# Mutating a minibinder against a DUF4325 domain

The binder covers an exposed stretch of β-sheet, and a neighbouring patch between two helices, on a DUF4325 domain-containing protein from *Acidihalobacter ferrooxydans*. It is a 79-residue helical minibinder with an extended N-terminal loop. All structures and binding effects described here come from computation, not experiment.

Target sequence: MKAGPLLRVSIMTTSSKTVFVSIKDLTEKFSTRAMGALVREKLLLDLSRHDKVVLDMGDIQMSPSFADECFGFLIVDLGLDTIRHRLSFVGADRQAKILLQHVMLRRSSNRSYAA

Starting binder: SLLDLFFADAARIAEIVREEGSPEILEAAKKLYERQVERYKRDGKGDRDFKEFLQKLGEALAELEAEQERERERERERE

Structure prediction before any mutation:
Amino acid sequence: MKAGPLLRVSIMTTSSKTVFVSIKDLTEKFSTRAMGALVREKLLLDLSRHDKVVLDMGDIQMSPSFADECFGFLIVDLGLDTIRHRLSFVGADRQAKILLQHVMLRRSSNRSYAA
Amino acid sequence: SLLDLFFADAARIAEIVREEGSPEILEAAKKLYERQVERYKRDGKGDRDFKEFLQKLGEALAELEAEQERERERERERE
């Protein structure tokens, strides 16, 4: 019966399926868990409104606690498959990429724990 | 590779823009590109992977812009 969300039919008439978002527009600070949680909430909102989000990471450096709370727990919330298909990162330097991979892959192996 | 799981290279961004096909998504991608160019000019010199990404993205967006202009020309000819 639930073949797909009816809301997507409405969106197709007026708005793009993809949004480009700069992380610097979501927060000025990348150092605390509290900021990580706030950015995660904003990303969840974007993901509720669009099929895909392309997130420009720019030149930011994240603390491990920010990265885990924001992106590690995004995996916990939505699952690896959803994030793989609906969220793409761009612009991250090598160190930021390594941290992002670490926190997201660690949490993807722990998802069965949370269930 | 695992990097391809989460990170968009220039080809992936170009694919997104081509699939949507709208001038609005191309403009958003161009704004992203311009921010990265400004970052590169400011403090990205010497980062070969970043330079390569920018070169490939700039080329891809230029090709997509040319495709959209040809489509607009075809539309004007039908009017």

The binder's N-terminal loop pairs with target Phe89 and reaches the helical patch, while its first two helices cross the sheet around target Phe20 and Val90. Each round mutates the parent sequence, meaning the best binder so far, and is compared with it.

## Round 1: Glu20Gln, Ala29Gly, Arg35Met

Grafting Glu20Gln, Ala29Gly and Arg35Met onto the starting binder greatly loosens its predicted grip. Gln20 still touches target Lys17 but lacks the glutamate's hydrogen bonds to Lys17 and Thr18. Gly29 only grazes target Phe20, and uncharged Met35 gives up the salt bridge to target Asp56. Any of these losses could contribute, and the parent sequence stays.

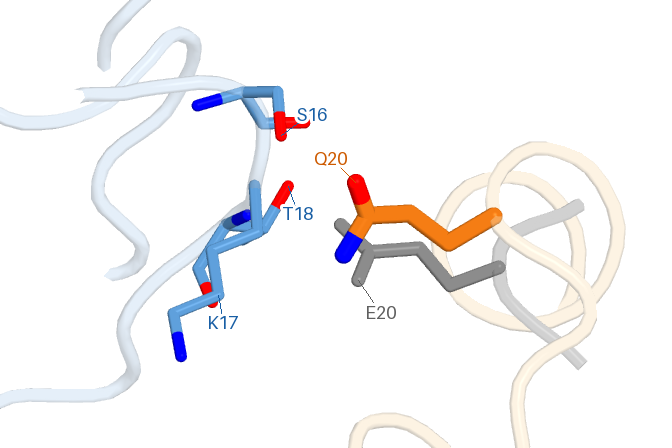
Glu20Gln beside target Ser16, Lys17 and Thr18, with the old side chain gray, the new one orange and target residues blue. In every panel, a dashed line is a polar contact in that particular model; the text counts only contacts that most of the models share.

## Round 2: Phe7Asp, Gln36Tyr

If the binder takes Phe7Asp and Gln36Tyr, it is expected to bind far less strongly, and it has no reliable modelled placement. In the parent, Phe7 lies against target Phe89, Ala92, Lys97 and Leu100, and Gln36 hydrogen-bonds to target Asp56. A charge in the mostly nonpolar site or a bulky ring at position 36 could be responsible.

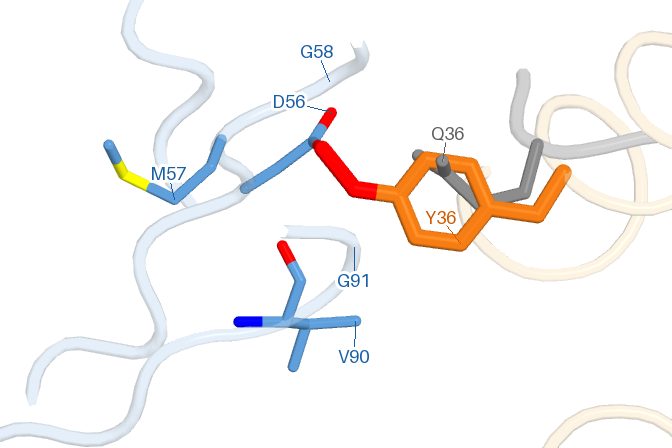
Gln36Tyr with target Asp56, Gly58, Val90 and Gly91.

## Round 3: Phe6Tyr, Ile13Leu

Phe6Tyr with Ile13Leu signals a large predicted loss of affinity. Tyr6 stays in the pocket of target Leu80, Ile83, Phe89 and Met104, trading Leu105 for Arg84. Leu13, in the first helix, adds target Phe20 and Val54 to its Val90 contact. The contacts do not explain the drop, although burying a hydroxyl in a nonpolar pocket may be costly.

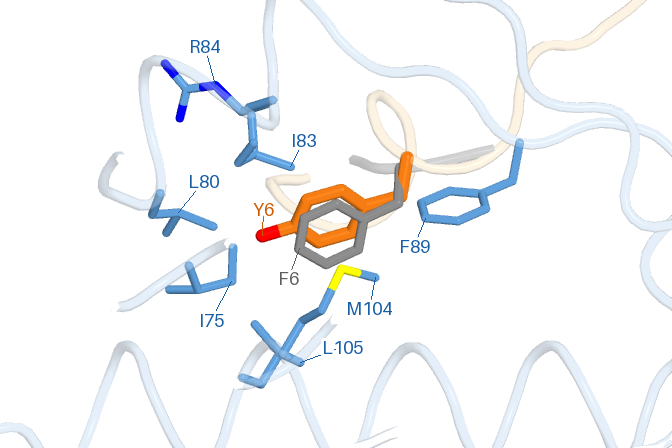
Phe6Tyr among target Leu80, Ile83, Arg84, Phe89, Met104 and Leu105.

## Round 4: Phe6Pro, Glu19Ser, Arg35Ile

Adding Phe6Pro, Glu19Ser and Arg35Ile sharply weakens the modelled hold. Pro6 keeps the backbone hydrogen bond to target Phe89 but no longer reaches Leu80, Met104 or Leu105, probably leaving the pocket underfilled. Ser19 and Ile35 also forfeit salt bridges to target Lys52 and Asp56, respectively. The starting binder remains the parent.

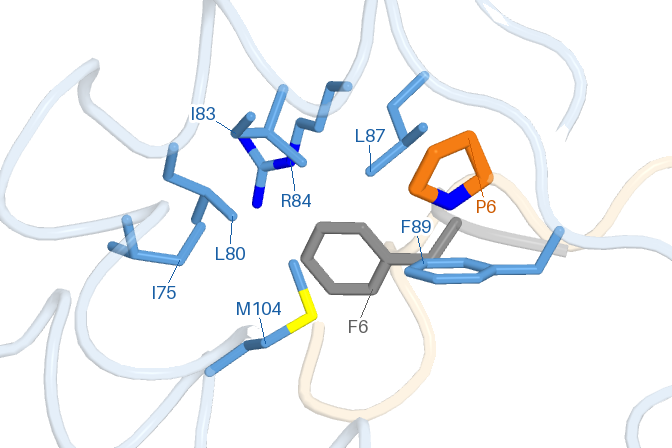
Phe6Pro with target Leu80, Ile83, Arg84, Leu87, Phe89 and Met104.

## Round 5: Leu3Trp, Ala8Pro, Glu20Asp

Edited by Leu3Trp, Ala8Pro and Glu20Asp, the binder is predicted to bind more strongly. Trp3 keeps leucine's contact with target Gln101 and exchanges Lys97 for Met104, a good partner for a broad aromatic ring. Pro8 cannot donate a backbone hydrogen bond and loses alanine's bond to target Phe89, but it rests on Ser88 and may stiffen the loop.

The shorter Asp20 gives up the bonds to target Lys17 and Thr18 and touches Ser16 instead. Binder Leu2 and Leu5 also gain contacts, with target Leu80, Arg84 and His85 between them. No mutation can be credited alone, and all three enter the parent sequence.

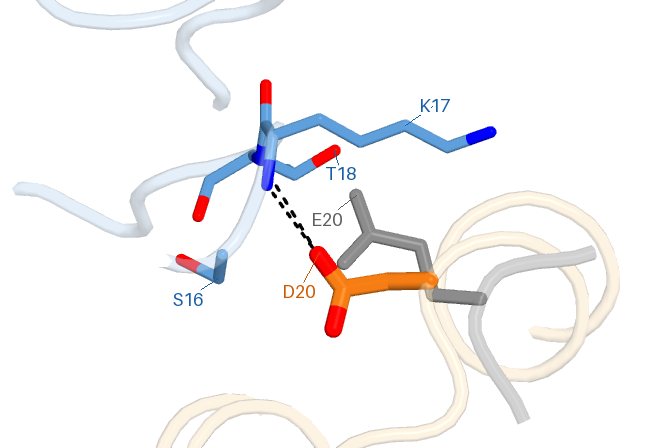
Glu20Asp near target Ser16, Lys17 and Thr18.

## Round 6: Glu19Leu, Leu32Ile, Arg35Lys

The computed verdict on Glu19Leu, Leu32Ile and Arg35Lys is a loss of affinity. Position 19 only brushes target Lys17 either way. Ile32, in the second helix, keeps target Phe20 and Asp56 but loses Val90. Lys35 preserves the charge but not the salt bridge to target Asp56, suggesting that arginine's reach and shape matter. The parent is unchanged.

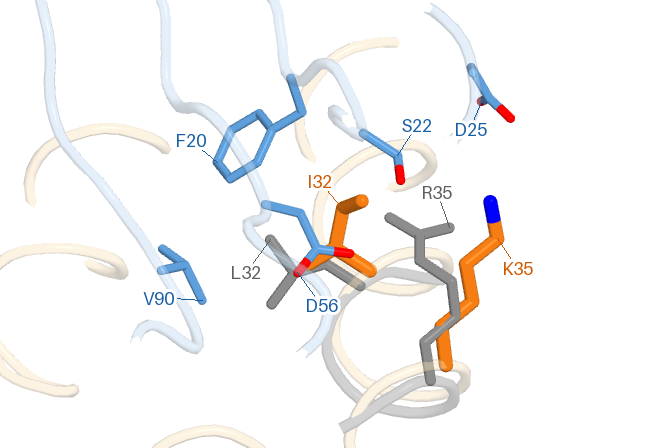
Leu32Ile and Arg35Lys with target Phe20, Ser22, Asp25, Asp56 and Val90.

## Round 7: Ile16Val, Ala28Ile, Arg39Ile

Introducing Ile16Val, Ala28Ile and Arg39Ile greatly reduces the predicted grip and leaves the binding position uncertain. In the parent, Ile16 covers target Thr18, Lys52 and Val54, Ala28 sits against target Phe20, and Arg39 hydrogen-bonds to the backbone of target Gly58 and Gly91. Valine may cover too little, or Ile28 may crowd the ring, but this round cannot separate the causes.

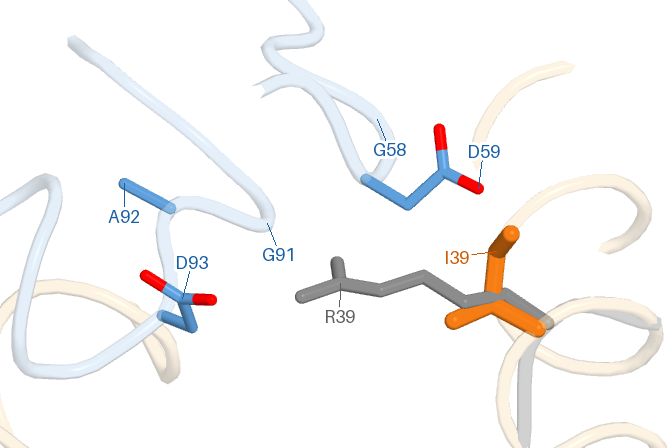
Arg39Ile near target Gly58, Asp59 and Gly91, with the variant laid onto the earlier design's pose.

## Round 8: Ala29Met, Arg42Asn

With Ala29Met and Arg42Asn, the binder is expected to bind much less strongly. Met29 still contacts target Phe20, but neighbouring binder Val17 and Ala28 lose that ring, as though the longer side chain props the helices away. Neutral Asn42 also drops the salt bridge to target Asp59.

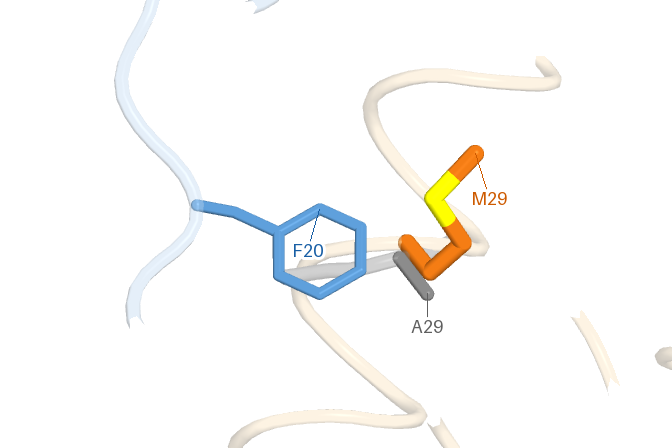
Ala29Met against target Phe20.

## Round 9: Phe7Asp, Asp20Val

Phe7Asp and Asp20Val register a large computed fall in affinity. Asp7 forms a salt bridge with target Lys97 and hydrogen bonds to the backbone of Phe89 and Gly91, but loses the ring's packing against Phe89, Leu100 and Gln101. Val20 leaves target Ser16 and scarcely meets Thr18. As in round 2, the result suggests that aspartate is a poor substitute for nonpolar bulk at position 7.

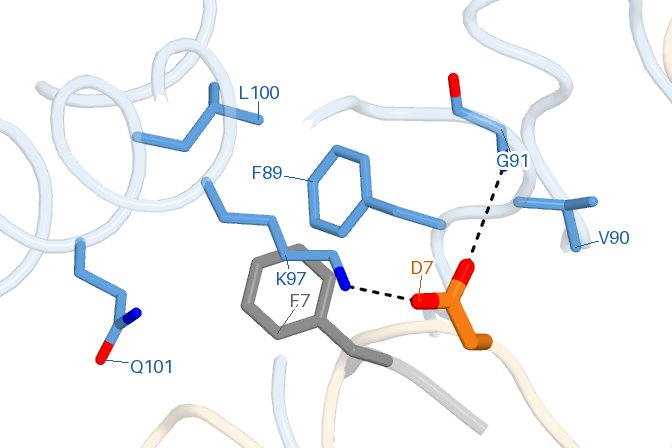
Phe7Asp with target Phe89, Gly91, Lys97, Leu100 and Gln101.

## Round 10: Leu2Arg, Phe6Leu, Ile16Arg

Placing Leu2Arg, Phe6Leu and Ile16Arg on the parent sequence loosens its modelled grip considerably. Arg2 gains a backbone hydrogen bond to target Arg84, but both it and the smaller Leu6 lose target Leu80. Arg16 abandons target Thr18 and Val54 and brings a positive charge close to Lys52. Lost packing and repulsion are both plausible causes.

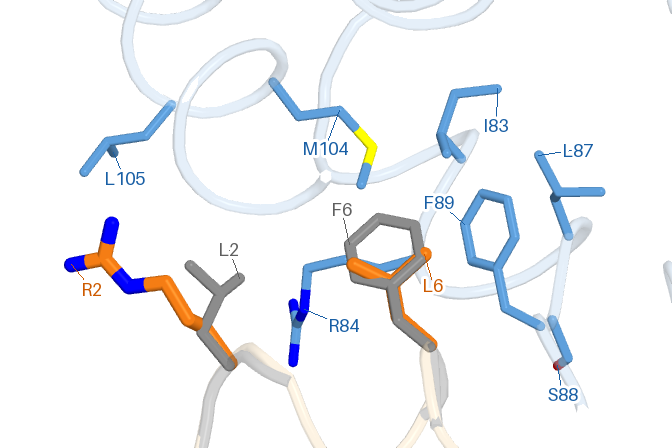
Phe6Leu and Leu2Arg with target Ile83, Arg84, Phe89 and Met104.

## Round 11: Leu2Ile, Ile16Tyr

If given Leu2Ile and Ile16Tyr, the binder is predicted to bind about as strongly as before. Ile2 exchanges packing on target Leu80 and Arg84 for a backbone hydrogen bond to Arg84. Tyr16 loses target Thr18 but still covers Lys52 and Val54, and adds a hydrogen bond to Lys52. These trades may cancel, and neither mutation is carried forward.

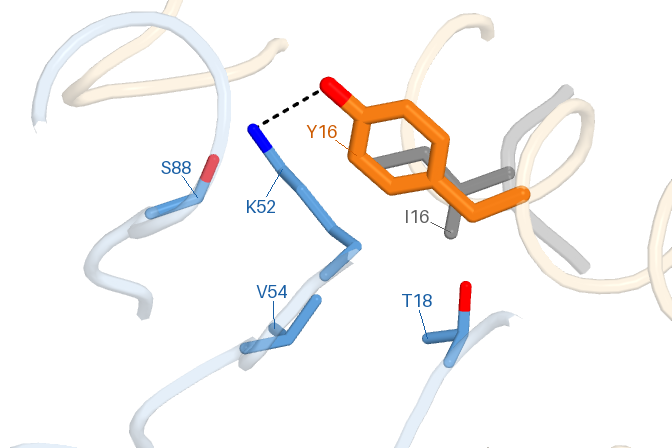
Ile16Tyr with target Thr18, Lys52, Val54 and Ser88.

## Round 12: Phe6Met, Phe7Leu

The prediction for Phe6Met and Phe7Leu is a steep affinity loss. Met6 no longer touches target Leu80 or Ile83, and Leu7 loses target Leu100 and Gln101. Both replacements are hydrophobic and the backbone bond to target Phe89 survives, so the size and shape of the rings probably matter.

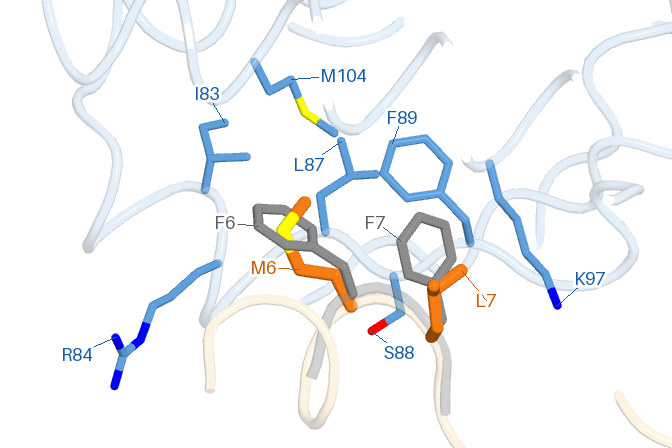
Phe6Met and Phe7Leu with target Ile83, Arg84, Phe89, Lys97 and Met104.

## Round 13: Ile13Leu, Ile16Phe, Phe53Ile

Grafting on Ile13Leu, Ile16Phe and Phe53Ile greatly weakens the predicted hold, and no dependable binding geometry emerges. In the parent, Ile13 and the third helix's Phe53 both meet target Val90, while Ile16 lies nearby on the sheet. Reshaping all three may disturb the binder's core along with its interface.

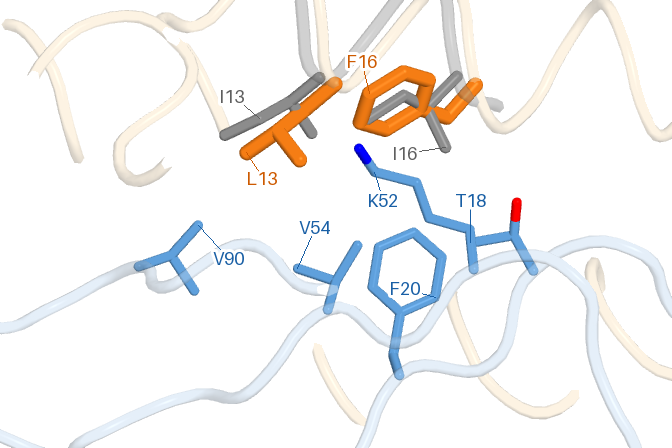
Ile16Phe and Ile13Leu with target Thr18, Phe20, Lys52, Val54 and Val90.

## Round 14: Ile25Val, Arg39Ile

Carrying Ile25Val and Arg39Ile, the binder is expected to bind more strongly. Val25 keeps target Phe20 and adds Thr18, while binder Ile13 gains Phe20 and Asp20 gains Thr18. The smaller valine may let the helices settle closer. Ile39 loses arginine's hydrogen bonds but still lies against target Gly58 and Asp59.

Both mutations join the parent sequence, with the credit unresolved. Arg39Ile is evidently tolerated here, which points to its companion mutations, or their combination with it, in round 7.

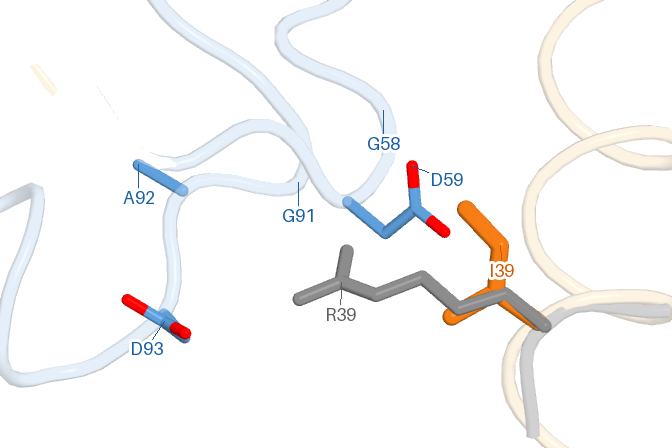
Arg39Ile beside target Gly58, Asp59 and Gly91.

## Round 15: Leu5Trp, Ile16His, Ser22Tyr

Leu5Trp, Ile16His and Ser22Tyr bring a computed drop in affinity. Trp5 repeats leucine's contacts with target Arg84, His85 and Ser88, and Tyr22 makes a new one with target Ser16. His16 keeps only target Lys52, losing Thr18 and Val54. That lost cover is the most visible candidate for the decline, and the parent stays.

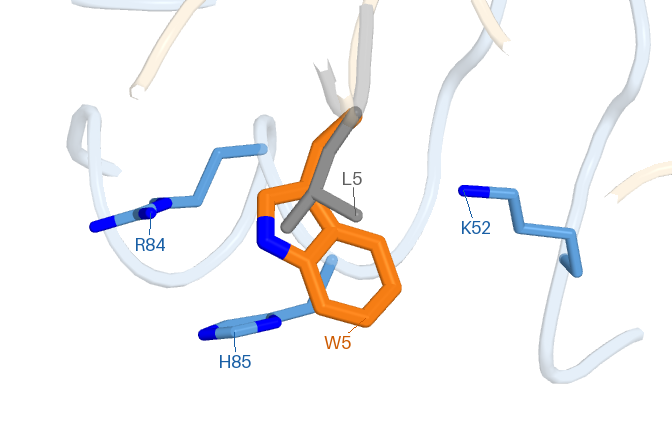
Leu5Trp with target Lys52, Arg84 and His85.

## Round 16: Phe6Leu, Ala29Val

Adding Phe6Leu and Ala29Val markedly loosens the predicted grip. Leu6 falls short of target Leu80 and Ile83, and in the same loop Trp3 loses target Met104 and Leu5 loses His85. Val29 keeps alanine's contact with target Phe20. An underfilled pocket is a likely cause, though the extra bulk at position 29 may contribute.

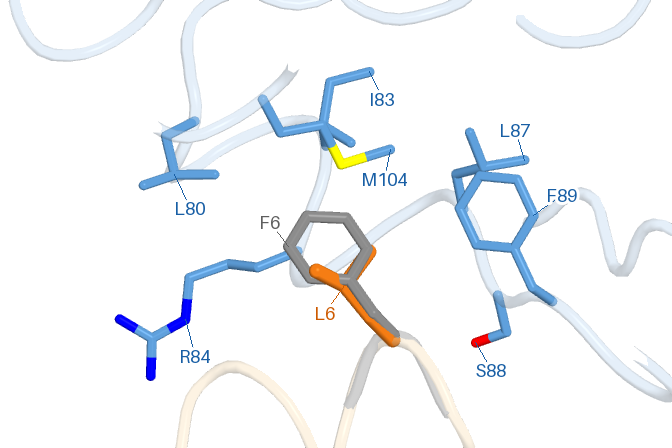
Phe6Leu with target Leu80, Ile83, Arg84, Phe89 and Met104.

## The resulting design

The best design is that of round 14, carrying Leu3Trp, Ala8Pro, Glu20Asp, Ile25Val and Arg39Ile. Its interface is modelled with confidence, and it is predicted to bind more strongly than the starting binder.

Final binder: SLWDLFFPDAARIAEIVREDGSPEVLEAAKKLYERQVEIYKRDGKGDRDFKEFLQKLGEALAELEAEQERERERERERE

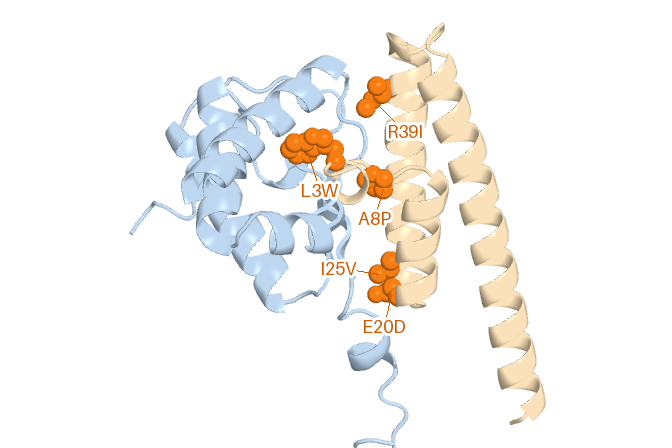
The final complex, with the target pale blue, the binder pale orange and side chains that differ from the start as orange spheres.

## What the target wants

The predictions favor aromatic rings in the binder's N-terminal loop, although every preference here is inferred from combined mutations. Phe6 fills the pocket of target Leu80, Ile83, Phe89 and Met104 and pairs with the Phe89 backbone. Phe7 covers target Lys97 and Leu100, and Trp3 lies over Met104. Every variant replacing either phenylalanine fares far worse.

On the sheet, the predictions favor closely fitting nonpolar residues around target Phe20 and Val90: Ile13, Val25, Leu32 and Phe53, with small alanines at 28 and 29. Position 16 suits isoleucine or perhaps tyrosine, both of which cover target Val54. At the polar edge, binder Arg35 and Gln36 engage target Asp56, and Arg42 pairs with target Asp59, while position 39 can be hydrophobic.

The changes to avoid are smaller or more polar side chains at binder positions 6 and 7, added bulk at 28 and 29, a positive charge at 16 beside target Lys52, and loss of the salt bridges to target Asp56 and Asp59.